# Mutants of a minibinder against the toxin RelE

The target is the addiction module toxin RelE from Bacteroidota.

Target sequence: MARRLIWSVEARNSRKSIFDYWNNRNKSKVYSRKLNLLFNTNLKIVIQLPESGKPTFREDTKFIIVSHFEVFYKITPNEIVVLDIWDTRQNPENFQIK

Starting minibinder sequence: MTEEERAIDAFLDRLGPLFAFMEERHGSLTPAELRARVRGVMLRIVAKLTPAERREIVRRMRGQSTRLQFLAFPIARSILAQ

All structures and effects on binding described here are computed predictions, not measurements.

## S78H

Per the model, S78H probably leaves recognition of the target intact. In binder helix 4, serine and histidine both rest against target P92, so the larger ring finds no new partner. The starting sequence remains the working design.

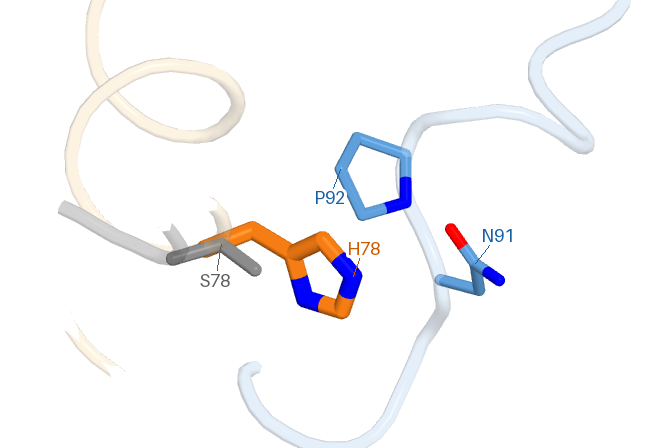
S78H beside target N91 and P92, with the old side chain in gray, the new one in orange and target residues in blue. Here and below, any dashes link polar atoms that lie close in one sampled model; the discussion ignores those that don't recur across predictions.

## L15Y and E56I

Applied to the working design, L15Y with E56I is predicted to disfavor binding. Binder L15 in helix 1 originally lies against target F57, and binder E56 in helix 3 against target I97. The mutant cannot be placed reliably on the target, so its contacts are unknown and neither mutation can be singled out. Both are dropped.

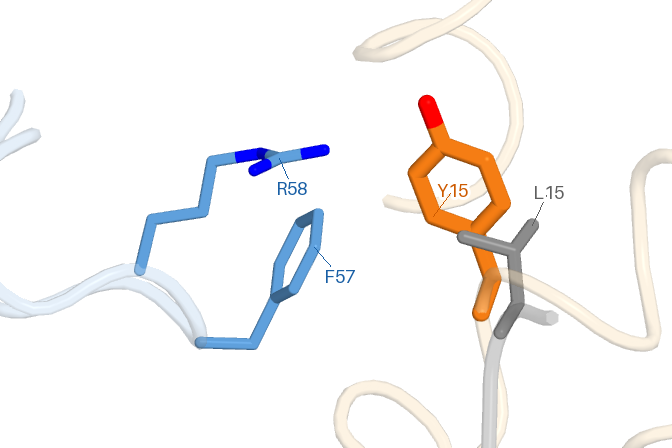
L15Y with target F57 and R58.

## I45F

I45F gives a much worse predicted binder and is discarded. The isoleucine, in binder helix 2, contacts target E93 and F95. A rigid aromatic ring may be too bulky here, although the mutant yields no dependable complex in which to check this.

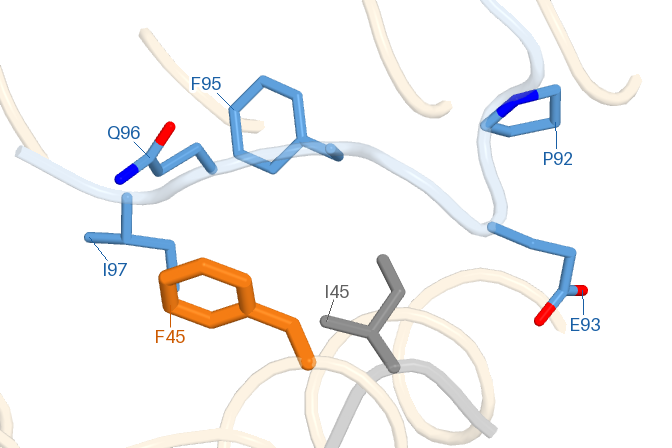
I45F with target P92, E93, F95, Q96 and I97.

## I57F and I75V

In the model, I57F with I75V probably impairs recognition severely. Before mutation, binder I57 in helix 3 meets target I97, and binder I75 in helix 4 meets target P92. One hydrophobic side chain grows while the other shrinks, but the mutant's placement is too uncertain to show which matters. Neither mutation is kept.

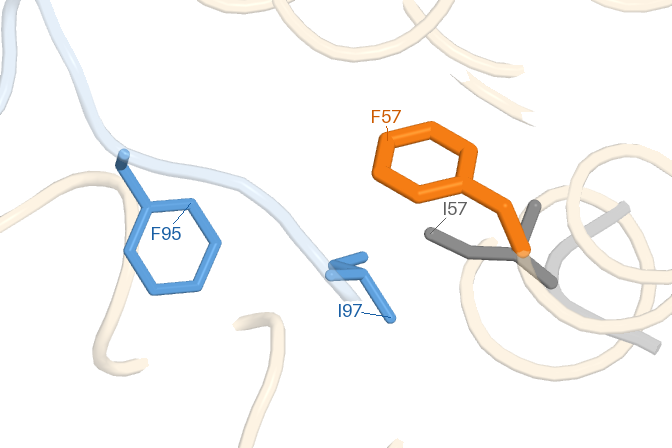
Binder mutation I57F near target F95 and I97.

## F70I

F70I is predicted to favor binding and enters the working design. The phenylalanine in binder helix 4 contacts target T56, F57, R58, T61 and F72, and isoleucine keeps all of these except T56. The smaller, branched side chain may settle more easily into this patch, but the contacts alone do not explain the gain.

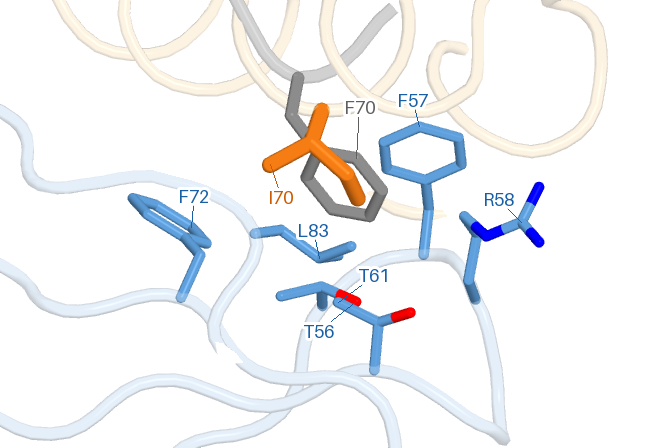
Binder mutation F70I among target T56, F57, R58, T61, F72 and L83.

## P74W

P74W yields a much better predicted binder and is carried forward. Proline in binder helix 4 touches only target W86, whereas tryptophan also reaches T88 and P92. Elsewhere, binder L68 gains target F95, binder I70 trades target T61 for L83, and binder R67 stops packing against target D84. The broad indole plausibly covers more surface, and removing a proline may also regularize the helix.

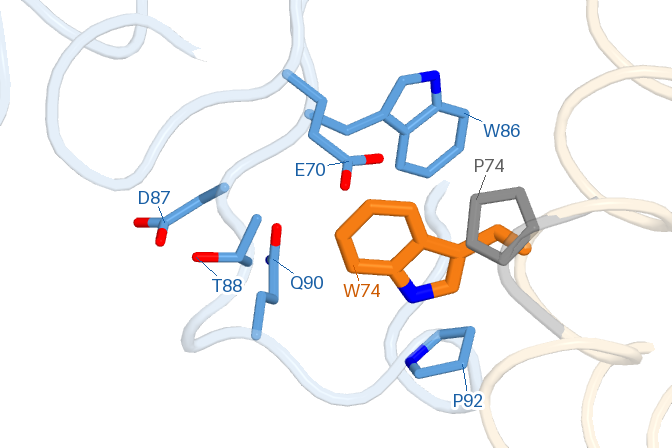
P74W with target E70, W86, D87, T88, Q90 and P92.

## L49H and W74R

According to the model, L49H with W74R probably enhances recognition. Binder L49, in a loop, has no consistent partner, while histidine lies against target I97 and hydrogen-bonds to its backbone. Binder R74 keeps target W86 and P92, exchanges T88 for F72, and adds a salt bridge to target E70 and a hydrogen bond to the D87 backbone. Binder R44 and L71 also gain packing against target E93 and P92, respectively.

Arginine seems suited to this site because its long stem can lie along aromatic rings while its charged tip reaches polar groups. The two mutations are not separated here, and both join the working design.

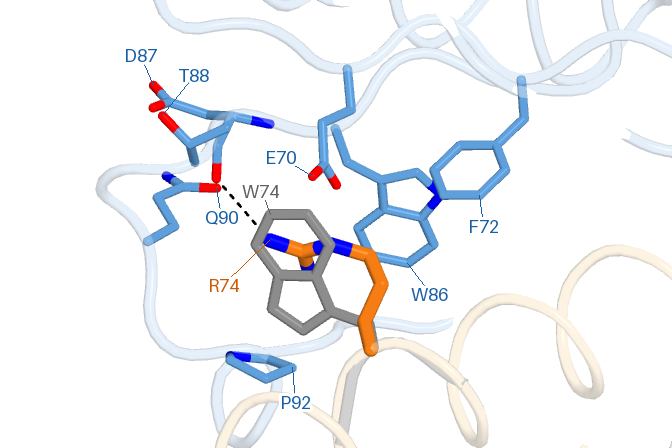
W74R with target E70, F72, W86, D87 and P92.

## F73I

In the working design, F73I is expected to disfavor binding strongly, and it is rejected. Binder F73 in helix 4 sits among target T56, F57, F63 and F72. Isoleucine retains only T56 and F57, and binder I70 and R74 lose target L83 and F72, respectively. Although binder R77 picks up target F63, this aromatic cluster appears to need the reach and flat face of a ring.

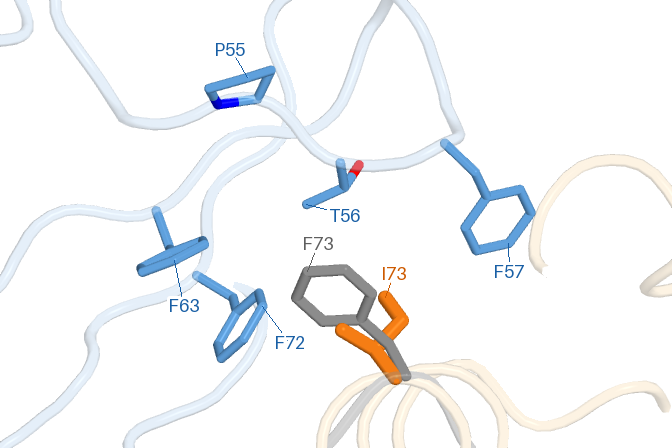
F73I among target P55, T56, F57, F63 and F72.

## P17I

P17I makes a much worse binder in the prediction and is not retained. Either residue at this helix 1 position only grazes target F57. However, the binder shifts on the target: its I70 loses target L83, and its R74 and S78 lose target P92. The proline may therefore act indirectly, by shaping helix 1 in a way that helps seat the binder.

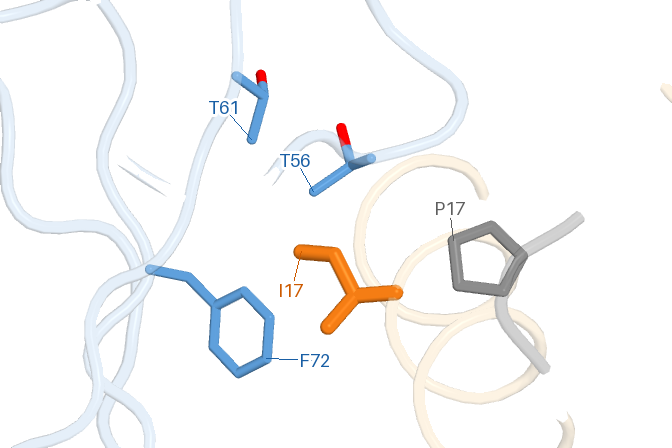
P17I with target T56, T61 and F72, the earlier binder superimposed on the new pose.

## R14S and G40A

Per the model, R14S with G40A probably preserves recognition. Neither binder position, in helices 1 and 2 respectively, makes a lasting contact with the target before or after mutation, which fits the lack of effect. The working design is unchanged.

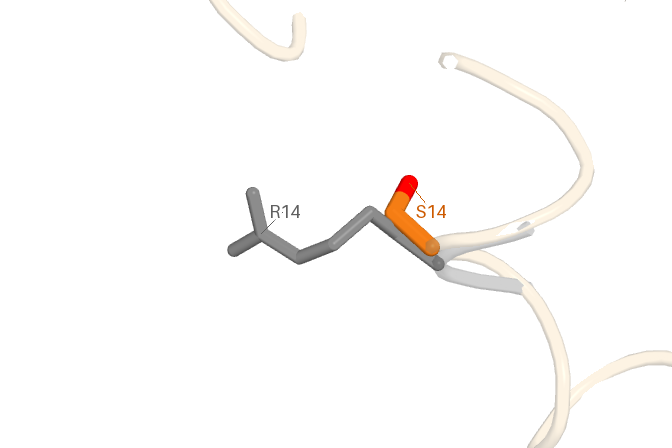
R14S, with no target residue near enough to be drawn.

## I57L

Applied to the working design, I57L is computed to be binding-neutral and is not adopted. Leucine in binder helix 3 contacts target I97 just as isoleucine does. With size and hydrophobicity conserved, the branching of this side chain seems unimportant.

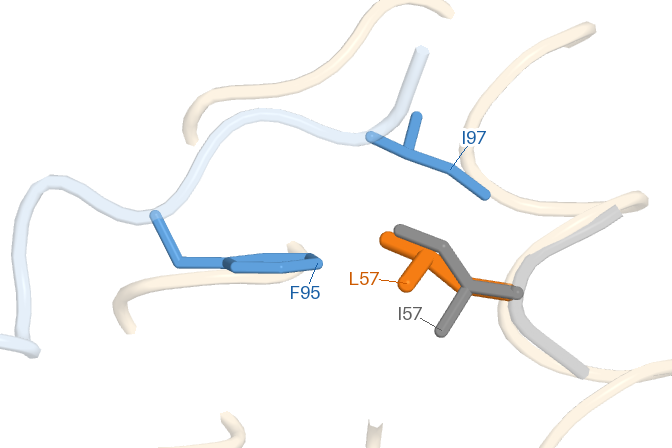
Binder mutation I57L near target F95 and I97.

## R25L and H49D

R25L with H49D brings no appreciable change in predicted binding, and neither is kept. Binder position 25 in helix 1 gives up a marginal contact with target P55. Aspartate at binder position 49 loses both the packing and the backbone hydrogen bond to target I97, and binder R44 no longer packs against target E93. The histidine's contacts thus look dispensable, which suggests, without proving, that W74R supplies most of the earlier joint gain.

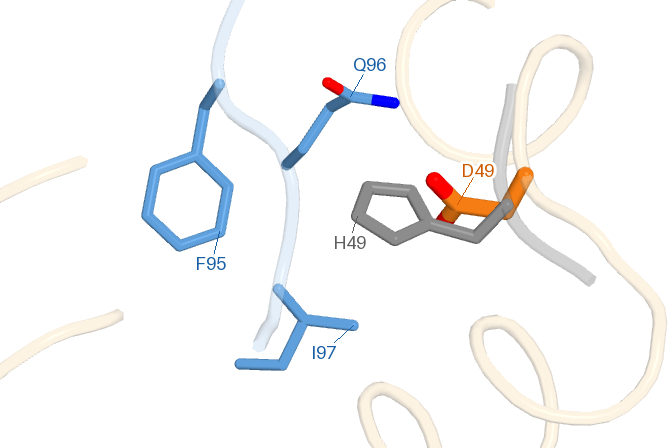
H49D beside target F95, Q96 and I97.

## R60E

The model indicates that R60E probably leaves recognition intact. Arginine in binder helix 3 lies against target I97, which glutamate only brushes. Meanwhile binder R67 trades its salt bridge with target D84 for one with E10, and leaves target F95 to contact I97 and hydrogen-bond to its backbone. This rearrangement may offset the loss. The working design retains R60.

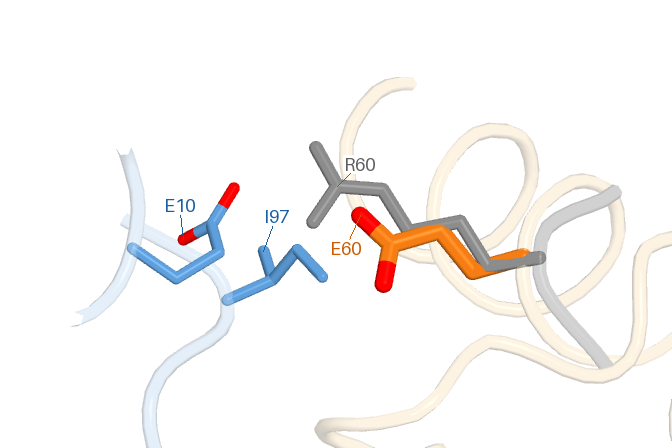
R60E with target E10 and I97.

## T66P and I70F

Together, T66P and I70F are predicted to be binding-neutral and are not carried forward. In helix 4, binder T66 hydrogen-bonds to target R58 and contacts R58 and L83, whereas proline, lacking a hydroxyl, scarcely reaches R58. The restored binder F70 keeps target F72, L83 and W86 and adds T61 and D84.

Binder R67 gains a salt bridge to target E10 and binder Q69 meets target F57, while binder R44, R67 and R74 lose packing against target E93, F95 and F72, respectively. Gains and losses may cancel, and the advantage of isoleucine at position 70 may depend on its neighbors.

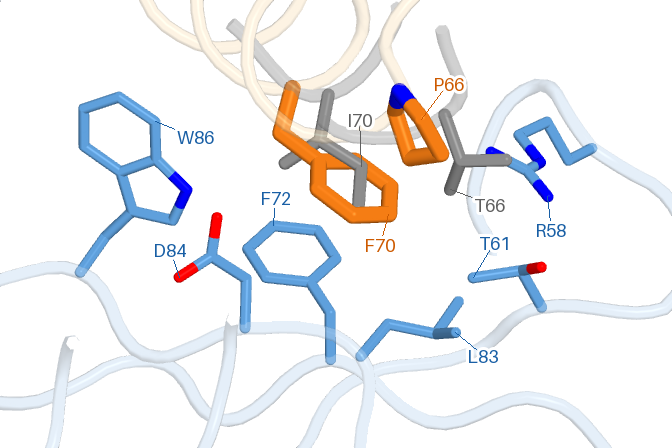
Binder mutations I70F and T66P with target R58, T61, F72, L83, D84 and W86.

## E53I and R77P

E53I with R77P produces a worse predicted binder, and both are dropped. Binder position 53 in helix 3 still contacts target I97, but proline at 77 removes a salt bridge to target E70. Binder R44, H49 and I75 lose packing against target E93, I97 and P92, respectively, although binder K48 gains a hydrogen bond to the target E93 backbone. The lost charge pair and a proline within helix 4 are plausible causes, but E53I cannot be excluded.

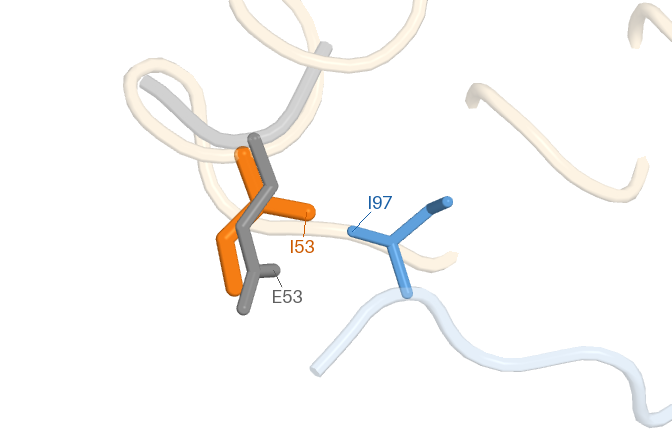
E53I beside target I97.

## L71I

As modelled, L71I probably impairs recognition, so leucine stays. Binder L71 in helix 4 spans target W86, P92 and F95, while isoleucine reaches only F95. Binder T66 also loses its hydrogen bond to target R58 and its contact with L83, and binder I70 loses target W86. Branching closer to the backbone apparently fills this hydrophobic pocket less well.

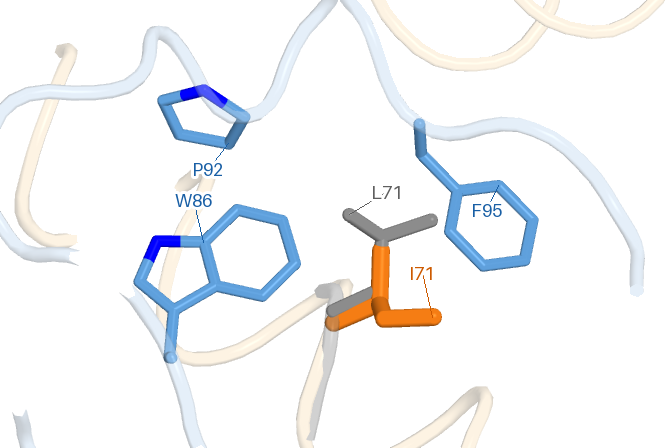
L71I among target W86, P92 and F95.

## I45Y and I75M

Introduced into the working design, I45Y with I75M is expected to disfavor binding. Binder Y45 keeps target F95 but loses E93, while binder M75 preserves the contact with target P92. Binder L68 loses target F95, and binder K48 gains packing against target E93 and a hydrogen bond to N94. The result echoes I45F in suggesting that rings fit poorly at position 45, though methionine may contribute. Neither is retained.

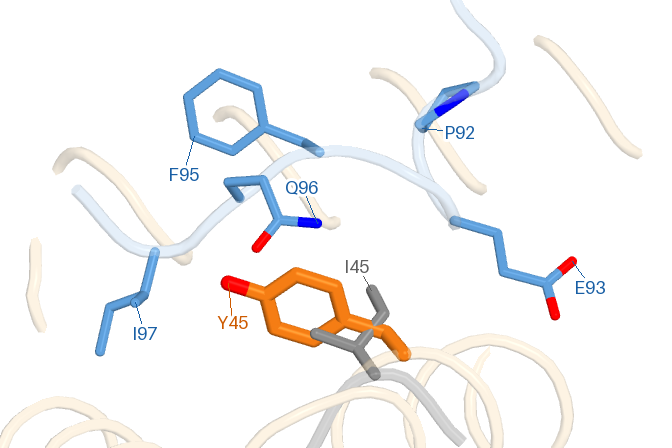
I45Y with target P92, E93, F95, Q96 and I97.

## F73I and I75V

F73I with I75V gives a worse predicted binder and is set aside. Binder I73 holds target T56, F57 and F72 but loses F63, which binder R77 again picks up. Binder V75 still meets target P92. The decline is milder than with F73I alone, perhaps because the contact with target F72 survives here.

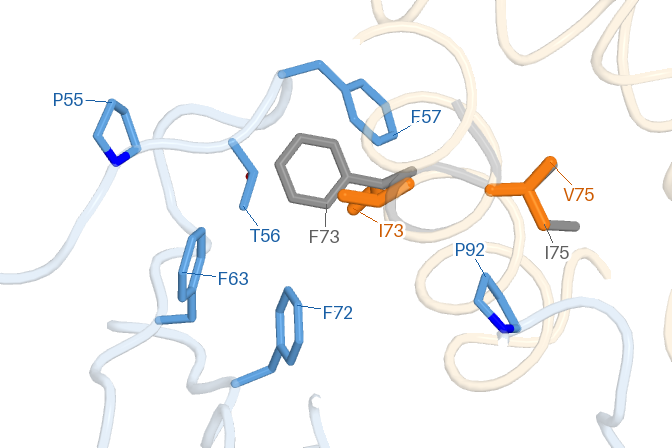
F73I and I75V with target P55, T56, F57, F63, F72 and P92.

## E4P

Per the model, E4P probably leaves recognition unaffected, and it is not adopted. Neither residue engages the target from this position near the start of binder helix 1, where proline is generally tolerated. Binder R74 loses its salt bridge to target E70, a change that contacts at position 4 do not explain.

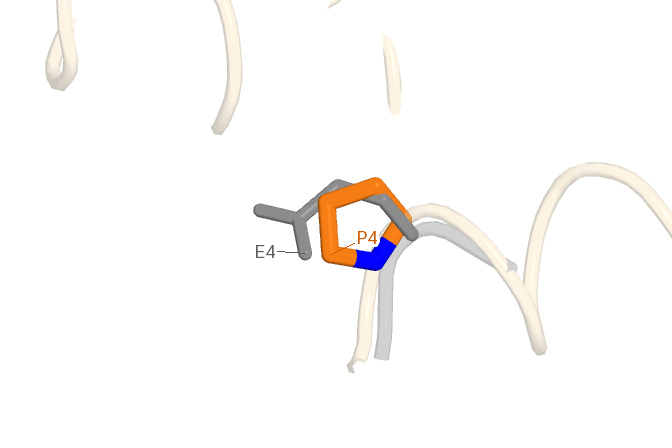
E4P, with no target residue within drawing range.

## Final design

The best design overall carries L49H, F70I and P74R, the last reached by way of tryptophan. It is predicted to bind far better than the starting design, and its interface is modelled with confidence.

Final sequence: MTEEERAIDAFLDRLGPLFAFMEERHGSLTPAELRARVRGVMLRIVAKHTPAERREIVRRMRGQSTRLQILAFRIARSILAQ

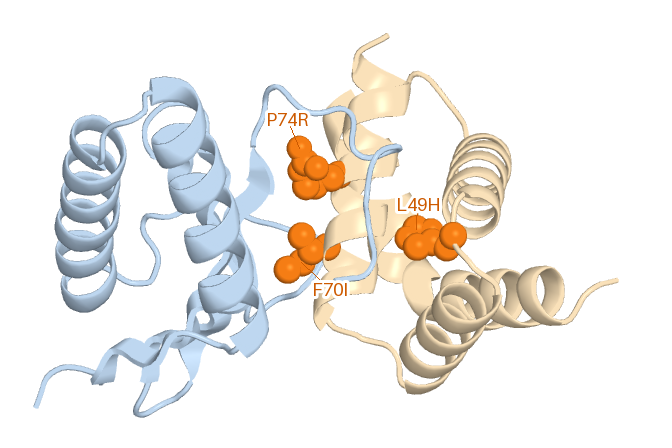
The final complex, with the target in pale blue, the binder in pale orange and side chains that differ from the start as orange spheres.

## What the predictions favor against RelE

The predictions favor an interface carried by binder helix 4. Position 73 prefers phenylalanine against target F57, F63 and F72, and position 71 prefers leucine between target W86, P92 and F95. Position 74 benefits from a large side chain: tryptophan far outperforms proline, and arginine, tested alongside H49, does better still while reaching target E70 and the D87 backbone. Position 70 suits a hydrophobic residue, with isoleucine favored in the starting context, and binder R77 offers further positive charge to target E70.

Around this core, binder L15, L18 and F21 cover target F57, and an aliphatic residue at position 45 appears best against target E93 and F95. The binder's rim around target I97 is more permissive, accepting aspartate at 49, leucine at 57 or glutamate at 60.

The predictions argue against isoleucine at binder positions 17, 71 or 73 and against an aromatic ring at 45. Proline at 77, tyrosine at 15 and phenylalanine at 57 also warrant caution, although each is seen only alongside a second mutation.